The target is a response regulator from Oligoflexus, or possibly one domain of it.

Target sequence: MNILICEDDEDLASMLAEKFLDYFDDSVCTLVANGDLAAKELDATAYDFINLDMNVPGMKGHQIIRHVRDGQGPNRRTPIILLSAEVDDSTEEFANQAVVKIHKPVHMEKLLEIAAVMTNTFPKAME

Starting antibody Fv, with heavy (HC) and light (LC) chains each numbered sequentially: VH: EVQLVESGGGLVKPGGSLKLSCAASGFTFSSYYMSWVRQTPEKRLEWVAMINQGGSKTYYPDSVKGRFTISRDNAKNTLYLQMSSLRSEDTAMYYCARYRGFEALDYWGQGTLVTVSA VL: DIQMTQSPASQSASLGESVTITCLASQTIENILAWYQQKPGKSPQLLIYAASNLADGVPSRFSGSGSGTKFSFKISSLQAEDFVSYYCQQYLGRSFTFGGGTKLEIK

Co-folded model of the target and the binder:
């Protein structure tokens, strides 16, 4: 399972990578801390799953999503979790785009269960 | 074009055993998690089992854990449910379903009826 | 286990009307909720996944909304074939659970 993590908080990025690698067998995480780098990476390489933070340097999370969904790249349908600090119940912006918006602070077990569902696997307990 | 056809249902006494089969066609069977879901006479839907693509991991609710075993034969495109220690509350229509993760249970078979009665 | 409370258990309506069915989850399931239709003598058929996404081939008169714990399913401009049963299902928890169902009957 090939996973992209776009997060500029180094502690959160490292924790996400560690938990994803532990939870998903045979997984590989690619970390970027900048939205412009994330967009470039997503244009060049197909991923099985993408974890985006809404607020990163460069292109913001919602702009990255629009970029990959409107483009001709390999990630037009790749499932995305979008982490946001803003309290907003609306999911209409991302309807039919395989995106789940999760409000911070992140509960890691819930995040992993959502990732499992989005990558067509069955949710299991975090170890 | 996706087809799931269940078989093996019937009448059994309490404490008895039964093995259900589900023949799959029209898709790459080995690429999907597969599930069994039952519907009681009261029309309640209850999830009863899940199995991963290779058959190495299985999952059950507490109500059937230890009594039911889900398995698959990818060479024959067939899903199985071995039921044992059957109880009257296991009386239901048993459906085979394809699990698509985010897209939920997207295809269901027609079901096979299991009746547990003295 | 996550309990799903579906209401109403039955609903009467006329052709061309709109109806709304509600599901409440006992804890947040984000948007990981599906809606199924079941015609008499048939198996359930997926209508909506992830709260608001129409499955392929489902008419646009069907819609879903909600996130967290409260979810709504709406049928606009009811057709004769819509007077059947509907079920919600959460599929985030480690044990999938269904709502009790809603039977829609023609007035």
């Amino acid at each position: 399972m090939n996973i992209l993590i776009c997060e500029d908080d180094e502690d959160l990025a490292s924790m996400l990578a560690e938990k994803f690698l532990d939870y998903f067998d045979d997984s590989v995480c690619t970390l970027v801390a900048n939205g412009d780098l994330a967009a470039k990476e997503l244009d060049a390489t197909a991923y099985d799953f993408i974890n985006l933070d809404m607020n990163v340097p460069g292109m913001k999370g919602h702009q990255i999503i629009r970029h990959v969904r409107d483009g001709q790249g390999p990630n037009r349908r790749t499932p995305i979790i979008l982490l946001s600090a803003e309290v907003d119940d609306s999911t209409e912006e991302f309807a039919n785009q395989a995106v789940v918006k999760i409000h911070k602070p992140v509960h890691m077990e819930k995040l992993l269960e959502i990732a499992a569902v989005m990558t067509n696997t069955f949710p299991k307990a975090m170890e | 074009e996706v087809q799931l056809v269940e078989s093996g249902g019937g009448l059994v006494k309490p404490g008895g055993s039964l093995k259900l089969s589900c023949a799959a066609s029209g898709f790459t069977f080995s690429s999907y998690y597969m599930s069994w879901v039952r519907q009681t006479p009261e029309k309640r839907l209850e999830w009863v089992a899940m199995i991963n693509q290779g058959g190495s991991k299985t999952y059950y609710p507490d109500s059937v854990k230890g009594r039911f075993t889900i398995s698959r034969d990818n060479a024959k495109n067939t899903l199985y449910l071995q039921m044992s220690s059957l109880r009257s509350e296991d009386t239901a229509m048993y459906y085979c379903a394809r699990y698509r993760g985010f897209e939920a249970l997207d295809y269901w078979g027609q079901g096979t009826l299991v009746t547990v009665s003295a | 286990d996550i309990q799903m409370t579906q209401s109403p258990a039955s609903q009467s309506a006329s052709l061309g009307e709109s109806v709304t069915i509600t599901c409440l989850a006992s804890q947040t399931i984000e948007n990981i909720l599906a809606w199924y239709q079941q015609k008499p003598g048939k198996s359930p058929q997926l209508l909506i996944y992830a709260a608001s996404n129409l499955a392929d081939g489902v008419p646009s008169r069907f819609s879903g909304s909600g996130s967290g714990t409260k979810f709504s399913f709406k049928i606009s401009s009811l057709q004769a074939e819509d007077f059947v049963s509907y079920y919600c299902q959460q599929y985030l928890g480690r044990s999938f659970t269904f709502g009790g169902g809603t039977k829609l009957e023609i007035k």

All structures and binding outcomes here are computed predictions, not measurements.

In the first round, LC L92V greatly decreases the binder's predicted affinity. The original leucine, in CDR-L3, lies against the target's helical residues Lys110, Glu113 and Ile114. Valine is shorter and may fill this site less well, but the variant cannot be placed reliably, so its contacts are unknown. Leucine stays.

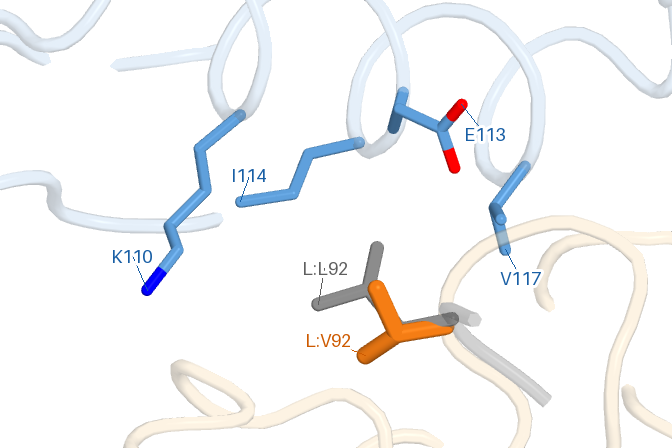
LC L92V beside target Lys110, Glu113, Ile114 and Val117, with the old side chain gray, the new one orange and the target blue. Throughout, dashed lines are the polar contacts of just the one model drawn; some don't hold up in repeat predictions, and the text doesn't count them.

Computationally, the binder carrying HC Y99E and LC L54R binds far less favorably than the working design. HC Tyr99 in CDR-H3 hydrogen-bonds to the backbone of target Thr121, while LC Leu54 only grazes target Asn96. Both substitutions introduce charge, and no dependable pose emerges to show which is responsible. Neither is kept.

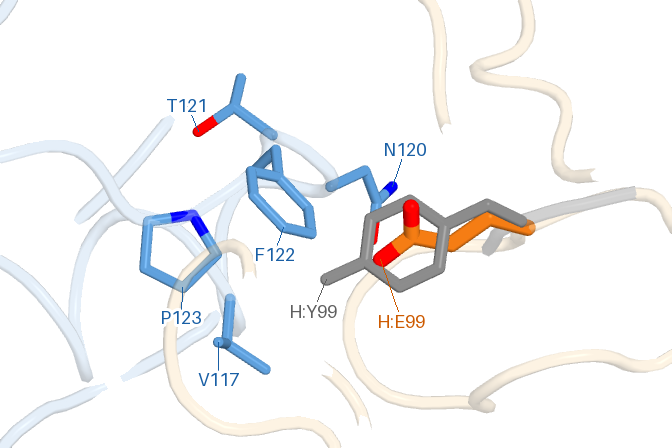
HC Y99E, laid onto the earlier pose, near target Asn120, Thr121 and Phe122.

LC T28V, N31Q and L54Y together strengthen predicted binding. In CDR-L1, Val28 keeps a backbone hydrogen bond to target Lys110 and adds packing against it. Gln31 reaches farther than the marginally engaged asparagine, contacting target Thr91 and Val100 and hydrogen-bonding to the backbone of Val99 and Lys101. In CDR-L2, Tyr54 meets target Asn96 through packing and a backbone hydrogen bond. These gains plausibly outweigh a lost salt bridge between HC Lys57 and target Asp25. All three enter the working design.

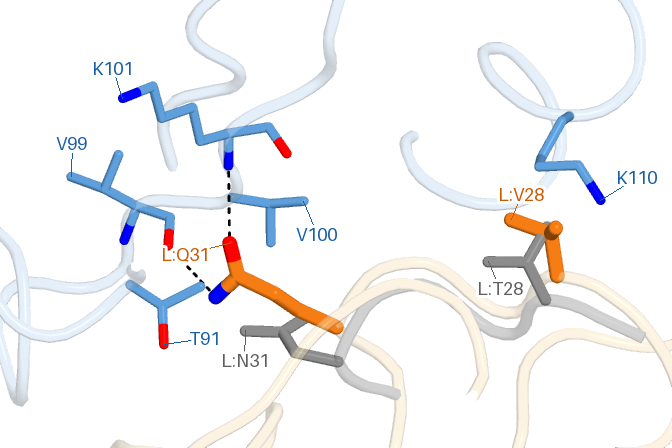
LC N31Q and T28V with target Thr91, Val99, Val100, Lys101 and Lys110.

Within the binder, LC N53S greatly increases predicted affinity. This CDR-L2 asparagine touches target Asn96 and hydrogen-bonds to the backbone of Gln97 and Ala98; serine bonds to the Asn96 backbone instead. LC Tyr49 gains a hydrogen bond to Asn96, and LC Ser52 shifts from target Ala95 to Glu92. The smaller polar side chain may let the target loop settle more favorably. Serine is carried forward.

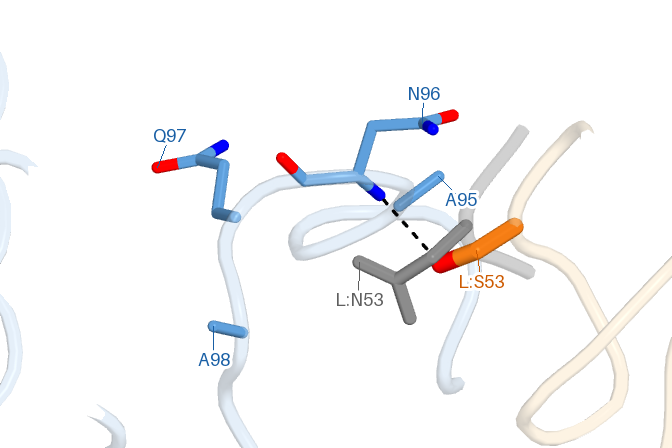
LC N53S beside target Ala95, Asn96, Gln97 and Ala98.

With HC Y59K and LC S53Q, modelled binding compares very unfavorably with the working design. Lysine in CDR-H2 still touches target Phe122 but offers it no aromatic ring. Glutamine remains against target Asn96 without serine's hydrogen bond. HC Tyr33 gains bonds to the target backbone, while HC Tyr99 and Phe102 each lose one. Either substitution could be costly, and both are dropped.

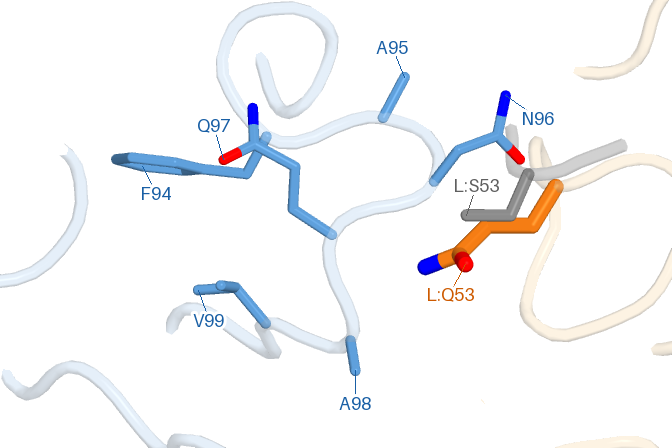
LC S53Q beside the target loop around Asn96.

The predicted effect of HC Y33W, HC G101A and LC A51Y is to weaken binding sharply. Tryptophan in CDR-H1 keeps tyrosine's contact with target Phe122 but not Thr121. HC Ala101 now rests against target Asn120, and LC position 51 remains peripheral. HC Trp47 loses target Phe122, and hydrogen bonds from HC Tyr99 and Phe102 disappear. Added bulk may displace this target loop, and the set is discarded.

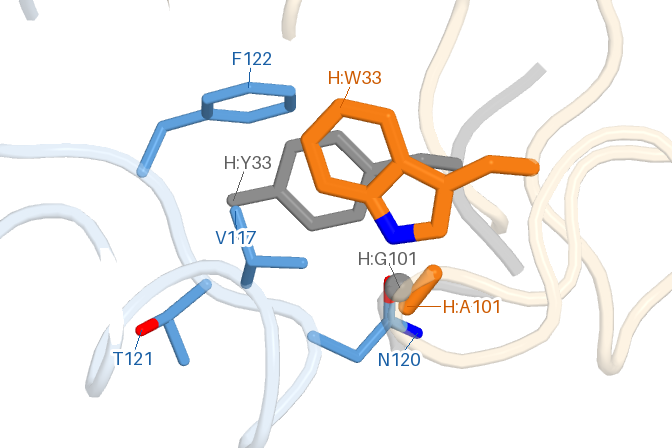
HC Y33W and G101A with target Val117, Asn120, Thr121 and Phe122.

Combining HC F102Y, LC S53R and LC L92V decreases predicted affinity. HC Phe102 occupies a nonpolar patch of target Ala98, Val100, Val117 and Met118. Tyrosine keeps the backbone bonds but loses packing with both valines, perhaps because its hydroxyl suits the patch poorly. LC Arg53 lacks serine's bond to target Asn96. LC Val92 retains target Glu113 and Ile114, so valine can be accommodated in this background. None is retained.

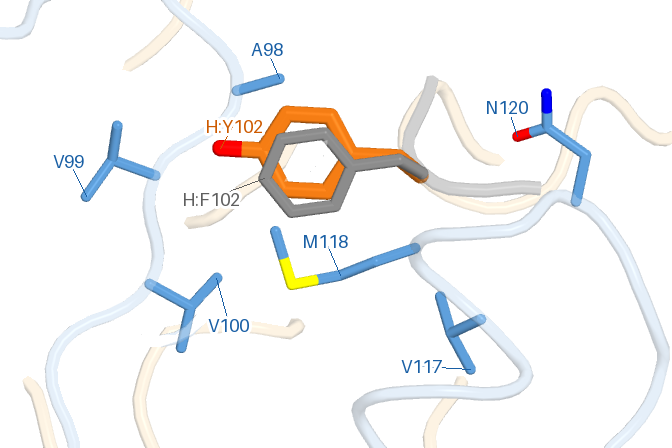
HC F102Y with target Ala98, Val100, Val117, Met118 and Asn120.

Computationally, the HC R100A variant binds comparably to the working design. Arginine and alanine both only brush target Asn120, suggesting that this CDR-H3 side chain contributes little. The working design is unchanged.

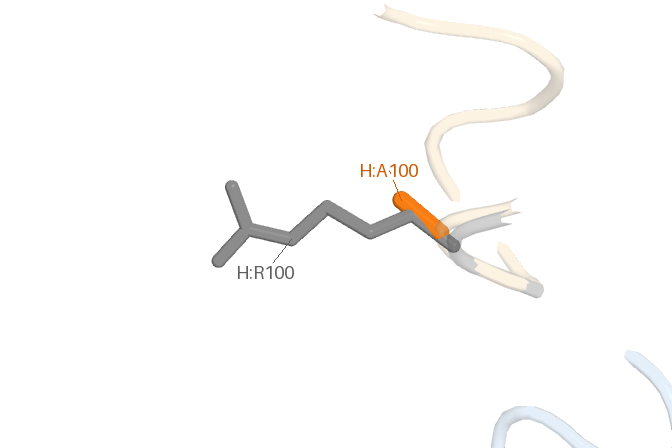
HC R100A, with no target residue close enough to be drawn.

What HC Y33I and R100G do to predicted binding is strengthen it. Isoleucine contacts target Asn120 and Phe122 where tyrosine met Thr121 and Phe122, while glycine stays peripheral. In CDR-H2, Met50 gains target Pro123, Asn52 gains Phe122, and Gln53 bonds to the Asn120 backbone, although HC Trp47, Tyr99 and Phe102 lose contacts. A smaller residue at HC 33 may admit the loop to CDR-H2, but glycine's flexibility could also contribute. Both are adopted.

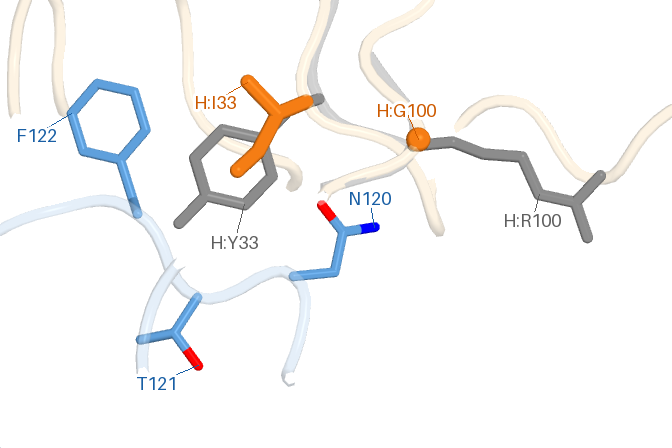
HC Y33I and R100G near target Asn120, Thr121 and Phe122.

The pairing of HC I51W with LC S53L greatly decreases predicted affinity. HC position 51 hardly reaches target Phe122 with either side chain. Leucine lies against target Ala95 and Asn96 but cannot replace serine's hydrogen bond, and the bonds from LC Tyr49 to Asn96 and LC Ser52 to target Thr91 also vanish. Disruption of this polar network is a likely contributor. Neither substitution is kept.

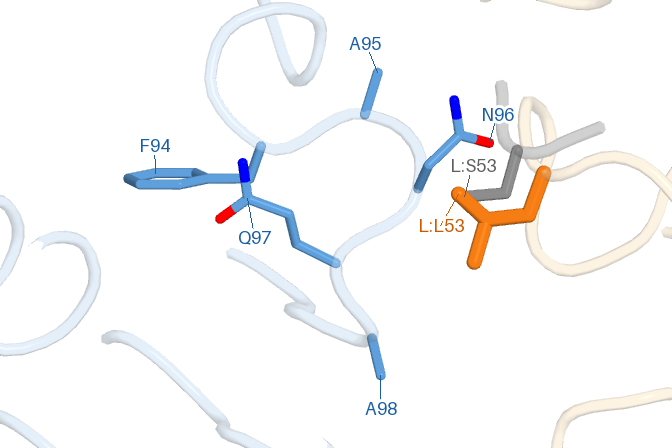
LC S53L beside target Phe94, Ala95, Asn96, Gln97 and Ala98.

In the model, LC Y49P binds less favorably than the working design. The framework tyrosine hydrogen-bonds to target Asn96, whereas proline makes no stable contact and may also strain its own strand. Tyrosine stays.

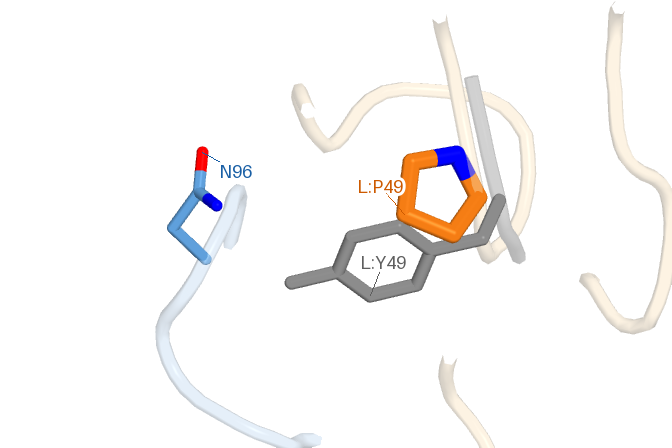
LC Y49P and target Asn96.

HC I51V with LC S53T is predicted to weaken binding. Valine, like isoleucine, only skims target Phe122. Threonine preserves a hydroxyl yet forms no hydrogen bond to target Asn96, and LC Tyr49 and Tyr54 lose theirs. Even an extra methyl group may disturb the geometry here. The pair is set aside.

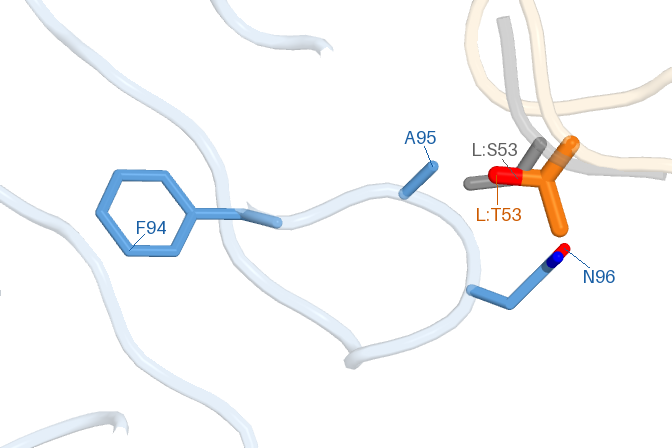
LC S53T beside target Phe94, Ala95 and Asn96.

Within the binder, HC Y59F and LC Y49G decrease predicted affinity. HC Tyr59 lies against target Phe122 and Pro123 and bonds to the backbone of Pro123 and Ala125; phenylalanine, lacking the hydroxyl, contacts only Met126. Glycine gives up the LC Tyr49 bond to target Asn96, and LC Ser53 also disengages. Either loss could explain the result, and both tyrosines remain.

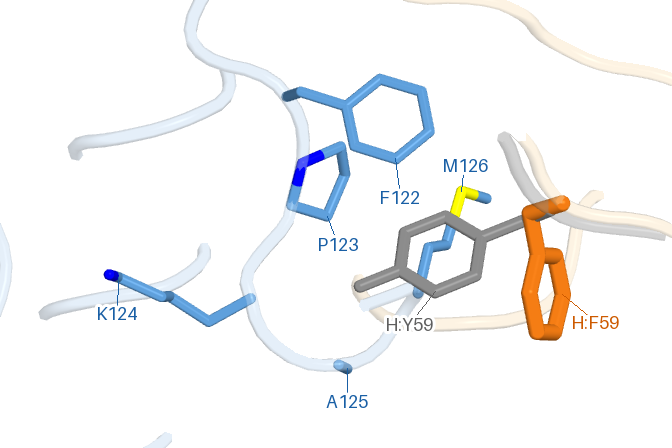
HC Y59F with target Phe122, Pro123, Lys124, Ala125 and Met126.

Restoring the starting residues through LC S53N and Y54L gives less favorable computed binding than the working design. Asparagine bonds to the backbone of target Asn96, Gln97 and Ala98, and leucine keeps the backbone bond to Asn96. However, LC Tyr49 and Ser52 lose their bonds to target Asn96 and Thr91. The surrounding network appears to matter more than one residue's own bonds, and the reversions are rejected.

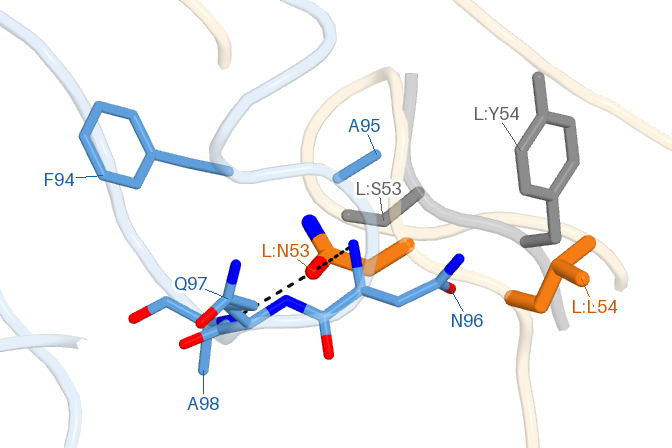
LC S53N and Y54L beside the target loop from Phe94 to Ala98.

The best design carries HC Y33I and R100G with LC T28V, N31Q, N53S and L54Y, and is predicted to bind far better than the start.

Final sequence: VH: EVQLVESGGGLVKPGGSLKLSCAASGFTFSSYIMSWVRQTPEKRLEWVAMINQGGSKTYYPDSVKGRFTISRDNAKNTLYLQMSSLRSEDTAMYYCARYGGFEALDYWGQGTLVTVSA VL: DIQMTQSPASQSASLGESVTITCLASQVIEQILAWYQQKPGKSPQLLIYAASSYADGVPSRFSGSGSGTKFSFKISSLQAEDFVSYYCQQYLGRSFTFGGGTKLEIK

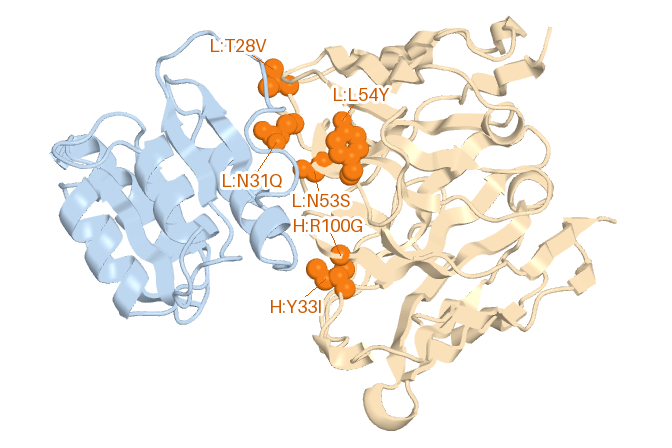
The final complex, with the target pale blue, the binder pale orange and side chains that differ from the start as orange spheres.

The predictions favor a binder that engages three neighboring target surfaces. The Thr91–Asn96 loop prefers a polar network from LC Tyr49, Ser52 and Ser53, with serine at 53 the clearest single gain. The adjoining strand and helix favor glutamine at LC 31 for backbone bonding, phenylalanine at HC 102 against Ala98, Val100 and Met118, and LC Ile32, Tyr91 and Leu92 around Ile114 and Val117. The Asn120–Ala125 loop favors compact nonpolar isoleucine at HC 33, with HC Met50 and a hydrogen-bonding Tyr59, while HC 100 needs no long side chain.

The predictions disfavor removing LC Tyr49, shortening LC Leu92 and anything larger than serine at LC 53. Extra bulk at HC 33 or 51, charge at HC 59 or 99, and a hydroxyl at HC 102 also appear unfavorable, although these were tested only alongside other substitutions.